The target was a phage protein from Hyphomicrobiales, or possibly one domain of it. The site combined residues from helices and loops with a small contribution from strands, and the binder was an 89-residue helical minibinder.

Target sequence: MIEVQRVGEGDPLDFEVVVREGESETRHRVTMSDVKSKQLTAGKHTPERCLEAAFRFLLDREPKESILARFDMSVISRYFPEFEQELPRYLSRL

Starting binder sequence: GEELAAGAREAIAELRRMAEAARDFPDLQERLRANEKLAEKLLRKVEAGNYRPANARGESPETVLAKQQERVERLRKVLPEYQYEYYNQ

Predicted complex (target, then binder):
Amino acid sequence: MIEVQRVGEGDPLDFEVVVREGESETRHRVTMSDVKSKQLTAGKHTPERCLEAAFRFLLDREPKESILARFDMSVISRYFPEFEQELPRYLSRL
Amino acid sequence: GEELAAGAREAIAELRRMAEAARDFPDLQERLRANEKLAEKLLRKVEAGNYRPANARGESPETVLAKQQERVERLRKVLPEYQYEYYNQ
């Protein structure tokens, strides 16, 4: 279960993401520029949907405990060069 | 088993070495330390003899170790990129 809530105003956009699996949860603070959100979603999805899809991508590849506690959305491509190519698949399944 | 424990110990040792090398790169170090804790958790379960399934997803300990080893490889490839950027600033 992935829950996304916007926790700040302005740019970059600022969110708290809670991942619940089994008997535990992790919390992640994620920033993302409005420009980056529109780029990643081709303008077709909200930033919250973008983050949900991104976390589904990450969780297919690593456990929630491996995800950084605080990061900017741009960091994902550093660890997973395929992220931007794969993200549309995850967006289509929301 | 003995092979699972040996694999987990190898992953722990490698993650510790990389975390030492990454002390100037806080986000990379955070990921390395998190993966070290995950490998330590697997080792403790194997040593206790209560390791099937190995996690909440119902995965086998062999699958958990293999995925851990794959993550170690990804992190090993990222470390030189951080070092390169550091020297070119």

In the starting model, binder helix 2 lay along the target stretch from Glu62 to Ala69 and reached Tyr79. Helix 3 met target Glu62, Pro63 and the segment from Arg78 to Glu82, while a binder loop extended to target Glu21 and Leu59. All structures and changes in binding were computed, and none was checked by experiment. Each trial applied script-chosen replacements to the best design so far, termed the working design, and was compared with it.

## Trial 1

Together, D27G, R74A, V78F and E81Y were predicted to disfavor binding strongly. Binder Asp27 had rested against target Leu68 and Val78 against Tyr79, while Glu81 only grazed Arg78. Binder Arg74 had contacted target Phe80 and formed a salt bridge with Glu82, a pairing unavailable to alanine. The variant could not be placed reliably, so no single cause could be assigned, and the starting design was kept.

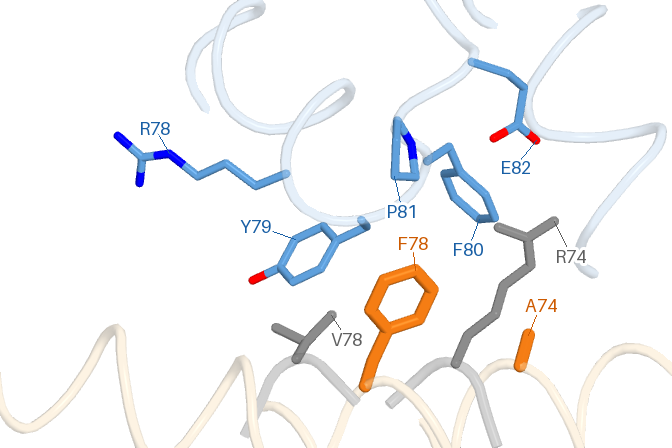
R74A and V78F near target Arg78, Tyr79, Phe80 and Glu82, with old side chains in gray, new ones in orange and target residues in blue. These views use one predicted model apiece and draw its polar contacts as dashes; the text follows the consensus of the predictions, so the two can differ.

## Trial 2

The prediction for Q68L amounted to a neutral change. Neither glutamine nor leucine at this helix 3 position made a lasting target contact, which probably explained the indifference. Elsewhere, binder Arg57 lost its packing against target Glu21 without evident cost. The replacement was not adopted.

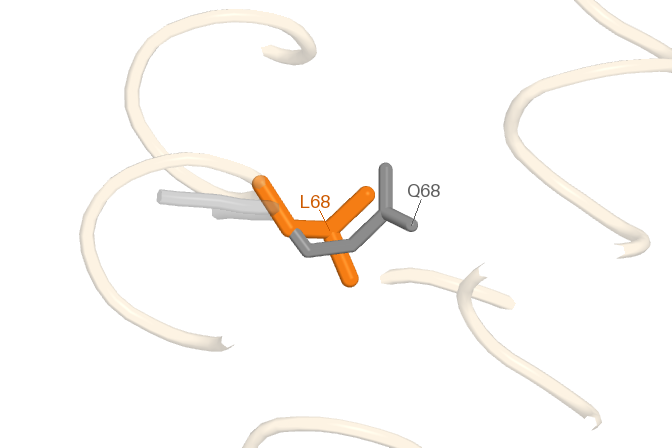
Q68L, with no target residue near enough to be drawn.

## Trial 3

With R31E, the modelled interaction was heavily disfavored. Binder Arg31, in helix 2, had formed a salt bridge with target Glu62, donated a hydrogen bond to the Ser66 backbone and lain against Leu68 and Tyr79. Glutamate kept that packing and hydrogen-bonded to Tyr79, but lost the backbone bond and set a negative charge beside Glu62, probably turning attraction into repulsion.

Binder Asp27, Leu28 and Glu30 also lost packing. Gains on helix 3, including a salt bridge from binder Glu81 to target Arg78, did not compensate, and the variant was discarded.

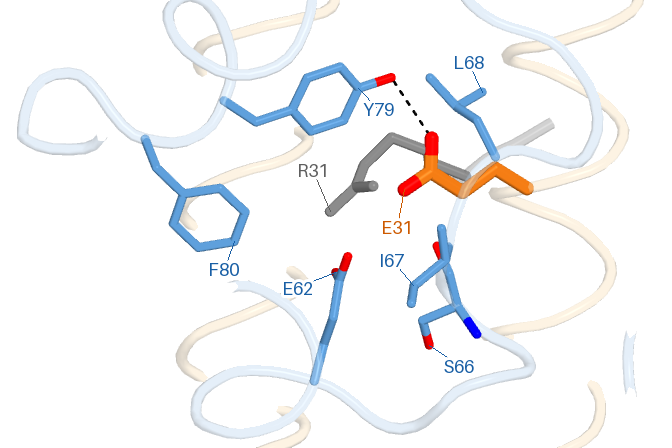
R31E among target Glu62, Ser66, Leu68 and Tyr79.

## Trial 4

The combination of A56G, L75H, E81Y and E85Y hurt predicted binding severely. Binder Leu75 had supplied a nonpolar contact to target Tyr79, and binder Glu85 a salt bridge to target Arg78; Ala56 and Glu81 had scarcely reached the target. No dependable pose emerged. Removing the acidic groups near Arg78 and placing a more polar residue beside Tyr79 could both have contributed. The working design stood.

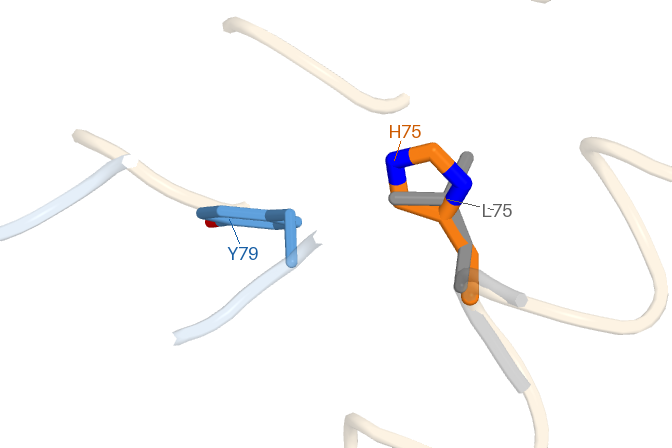
L75H beside target Tyr79, with the variant superimposed on the earlier design's pose.

## Trial 5

For the binder carrying L28F, R31Y, K37R and E85R, computed association fell far below that of the working design. Binder Phe28 still contacted target Tyr79 and added a backbone hydrogen bond, while Arg37 stayed out of the interface. Binder Tyr31 hydrogen-bonded to target Glu62, but the salt bridge and the bond to the Ser66 backbone were gone. Binder Arg85 merely brushed target Arg78, with which glutamate had paired.

The bridge from binder Arg74 to target Glu82 also disappeared. Lost charge pairing was a plausible collective cause, and the set was rejected.

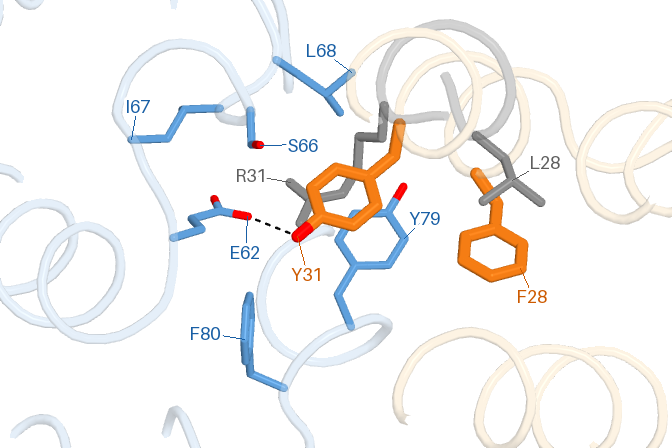
R31Y and L28F with target Glu62, Ser66, Leu68 and Tyr79.

## Trial 6

With E30Y, R31Q, R57M and E85Y, predicted binding was sharply down. Binder Glu30 had contacted target Leu68 and the Ala69 backbone, and binder Arg31, Arg57 and Glu85 had formed salt bridges with target Glu62, Glu21 and Arg78, respectively. Uncharged side chains could not preserve those bridges, a likely explanation, although the variant's placement was too uncertain to show new contacts. Nothing was carried forward.

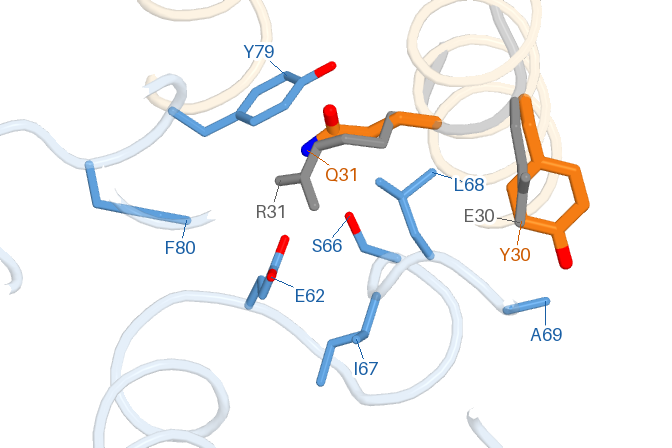
R31Q and E30Y, overlaid on the earlier design's pose, near target Glu62, Ser66, Leu68 and Ala69.

## Trial 7

V78W, within the binding face of helix 3, was predicted to disfavor binding. Valine had touched target Tyr79, and tryptophan reached Arg78 as well. However, binder Leu28 and Leu75 lost their packing against Tyr79, and binder Tyr82 its packing against Arg78. The bulky indole appeared to gain contact at its neighbors' expense, and valine was retained.

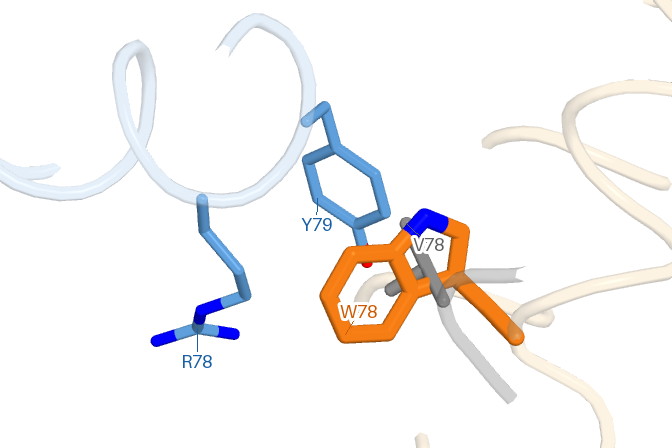
V78W beside target Arg78 and Tyr79.

## Trial 8

The computed result for D24E was a neutral change. The replacement lengthened a binder loop side chain while preserving its charge, and neither form engaged the target consistently. Asp24 remained in the working design.

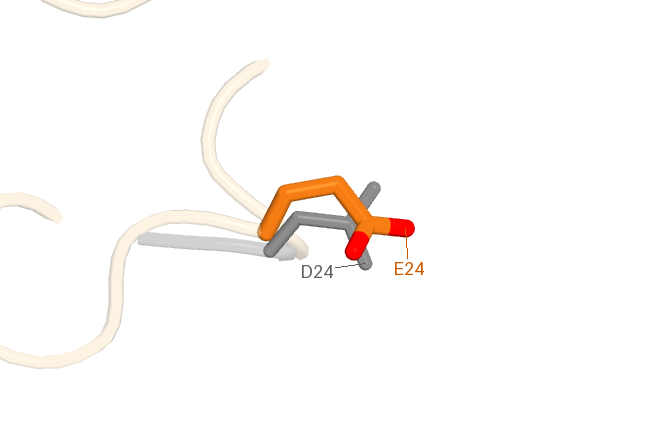
D24E, with no target residue within drawing range.

## Trial 9

Under A8L, L28F, R31K and Q69R, the predicted interaction was disfavored. Binder positions 8 and 69 lay outside the interface, and Phe28 met target Tyr79 as leucine had. Binder Lys31 preserved the links to target Glu62, Ser66 and Tyr79 but not the packing against Leu68. Binder Arg57 also lost its packing against target Glu21 and its hydrogen bond to the Leu59 backbone. These losses may have mattered but could not be traced to one replacement. The set was dropped.

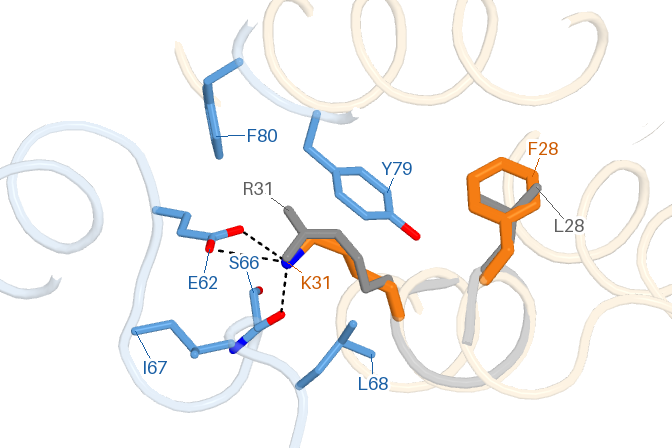
R31K and L28F near target Glu62, Ser66, Leu68 and Tyr79.

## Trial 10

Taken alone, R31K helped predicted binding. Like arginine, lysine formed a salt bridge with target Glu62, hydrogen-bonded to the Ser66 backbone and rested against Leu68 and Tyr79. A positive charge on a long aliphatic stem seemed to suit this partly acidic, partly nonpolar patch, but the contacts did not explain lysine's advantage. The result suggested that the setback in trial 9 involved the accompanying replacements. R31K entered the working design.

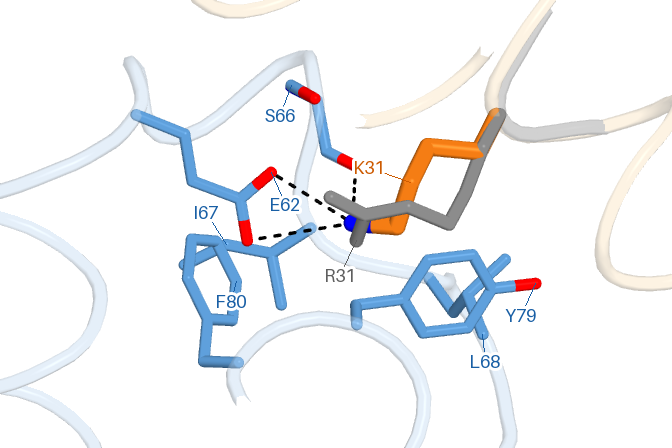
R31K among target Glu62, Ser66, Leu68 and Tyr79.

## Trial 11

For the binder carrying E2P, N50D, Q68L and Y82F, modelled association was favored over the working design. Only position 82, in helix 3, contacted the target. Phenylalanine kept the ring packing against target Arg78 and Tyr79 while giving up tyrosine's hydrogen bonds to them, so the hydroxyl appeared dispensable. Binder Leu28 lost its packing against Tyr79.

The contacts offered no clear reason for the gain, and no single replacement could be credited; Q68L alone had earlier been neutral. All four were carried forward.

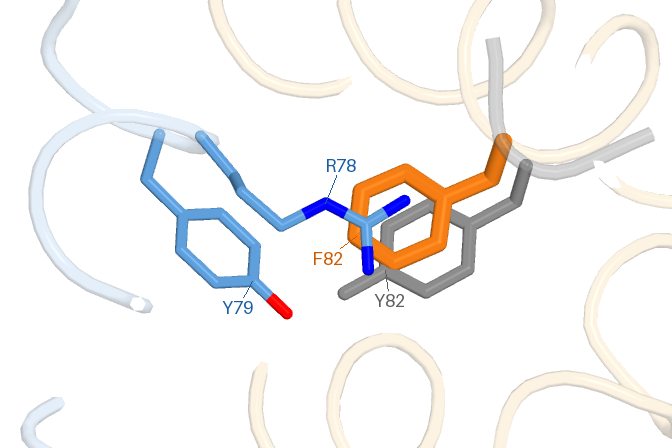
Y82F beside target Arg78 and Tyr79.

## Trial 12

With K31F, L38N, R74I and F82S, expected binding was steeply down. Binder Lys31 and Arg74 had paired with target Glu62 and Glu82, respectively. Binder Leu38 had lain against target Pro63 and Glu65, and Phe82 against Arg78 and Tyr79. Nonpolar groups thus replaced charged partners while small polar groups replaced packing residues, probably a mismatch on both counts. No reliable complex was obtained, and the working design was unchanged.

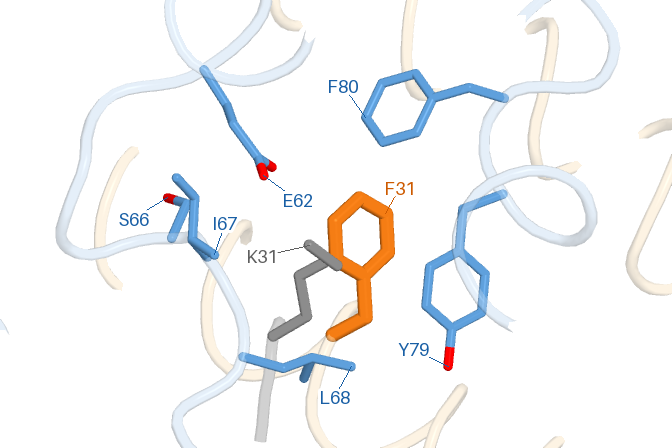
K31F with target Glu62, Ser66, Leu68 and Tyr79.

## Trial 13

N35Q, L38I, R57S and F82Y, all within the binding region, were jointly predicted to disfavor binding. Binder Gln35 kept the hydrogen bond to target Ser66, but Ile38 only skimmed Pro63 and Ser66, whereas leucine had packed against Pro63 and Glu65. The short binder Ser57 lost the salt bridge to target Glu21 and the bond to the Leu59 backbone. These losses may have outweighed any benefit from the restored hydrogen bonds of binder Tyr82 to target Arg78 and Tyr79. The variant was set aside.

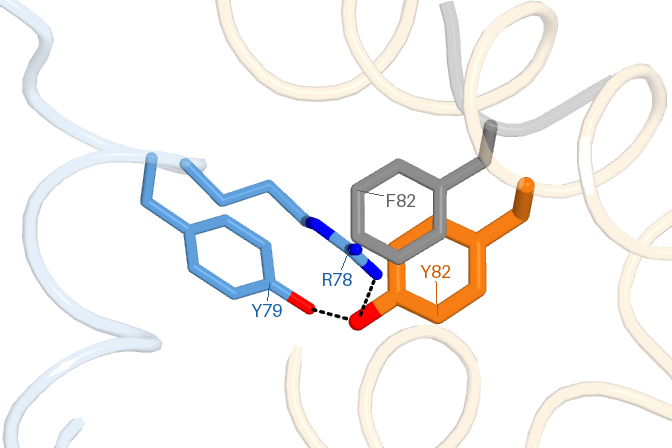
F82Y next to target Arg78 and Tyr79.

## Trial 14

Y51R was, by prediction, a neutral change. This binder loop position had no persistent target contact with either side chain, so the added positive charge apparently found no partner across the interface. Tyr51 was kept.

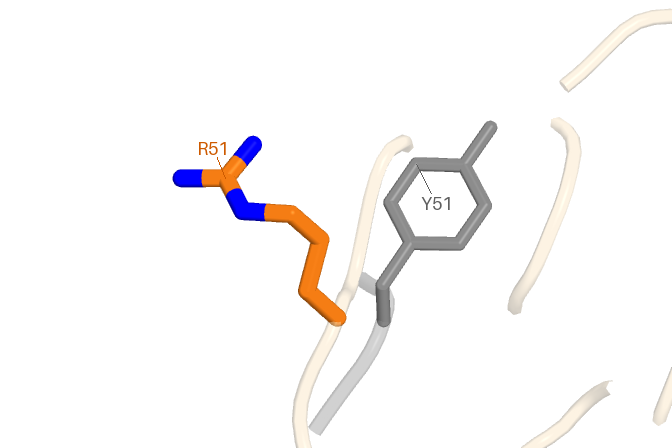
Y51R, with no target residue close enough to appear.

## Trial 15

With F82W, the computed interaction was disfavored. Tryptophan lay against target Arg78 and Tyr79 as phenylalanine had, but binder Val78 lost its packing against Tyr79, and binder Arg57 its packing against target Glu21. As in trial 7, a larger ring on helix 3 may have disturbed the fit elsewhere. Phe82 stayed.

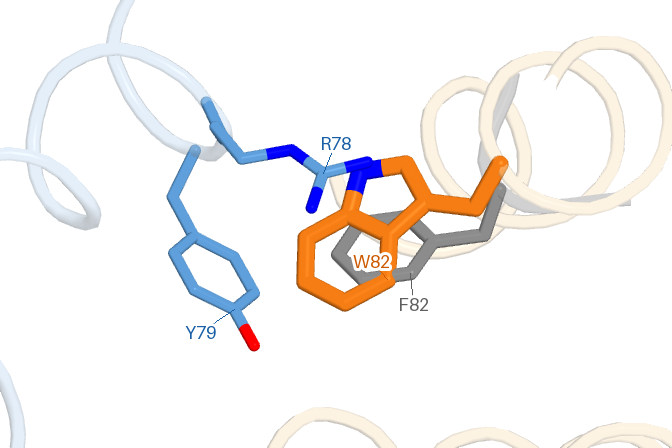
F82W alongside target Arg78 and Tyr79.

## Trial 16

The set D27I, E30F, R74I and F82Q hurt predicted binding greatly. Binder Asp27 and Glu30 had both contacted target Leu68. Binder Arg74 had engaged the target's Tyr79 backbone, Phe80 and Glu82, and binder Phe82 had supplied aromatic packing. Isoleucine could not reproduce arginine's polar bonds, nor glutamine the ring, but without a trustworthy pose these remained only possible causes. None of the replacements was kept.

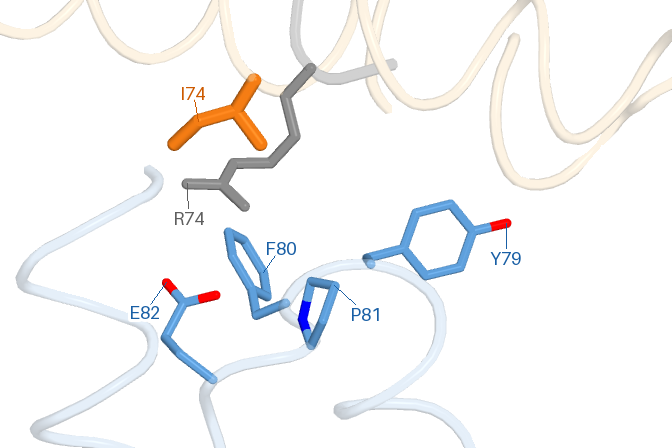
R74I near target Tyr79, Phe80, Pro81 and Glu82.

## Trial 17

For G1S, predicted binding was flat. Neither residue at the binder's amino terminus held a contact with the target, consistent with the lack of effect, and glycine was retained.

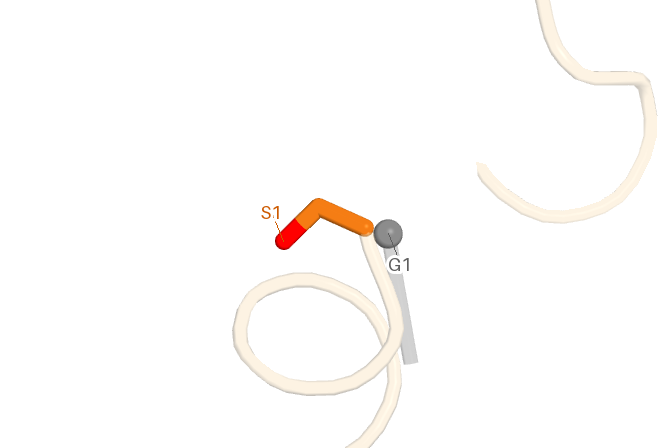
G1S, with no target residue near enough to show.

## Final design and site preferences

The best design overall came from trial 11 and carried E2P, R31K, N50D, Q68L and Y82F. Its predicted binding was far better than that of the starting design, and its interface was modelled with confidence.

Final binder sequence: GPELAAGAREAIAELRRMAEAARDFPDLQEKLRANEKLAEKLLRKVEAGDYRPANARGESPETVLAKLQERVERLRKVLPEFQYEYYNQ

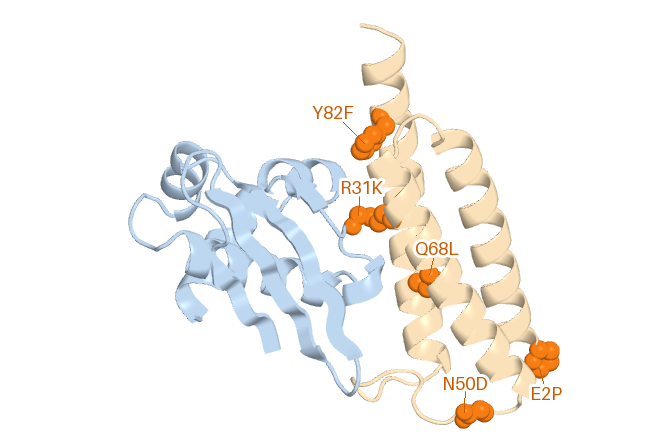
The whole final complex, with the target in pale blue, the binder in pale orange and side chains that differ from the start as orange spheres.

On helix 2, the predictions favored a long, positively charged side chain at binder position 31, able to pair with target Glu62, bond to the Ser66 backbone and lie against Leu68 and Tyr79. Lysine was preferred to arginine, and glutamate fared far worse. Around it, binder Asp27 and Glu30 covered target Leu68, Asn35 bonded to target Ser66, and Leu38 met target Pro63 and Glu65.

On helix 3, the predictions favored nonpolar side chains of moderate size around target Tyr79, supplied by binder Leu75, Val78 and Phe82. The best model also retained salt bridges from binder Arg57, Arg74 and Glu85 to target Glu21, Glu82 and Arg78, respectively, although these binder residues were only ever replaced in combinations, leaving their individual worth uncertain. Single replacements away from the interface made little predicted difference. The predictions argued against an acid facing target Glu62, tryptophan at binder position 78 or 82, and the removal of several charge pairs or packing contacts at once.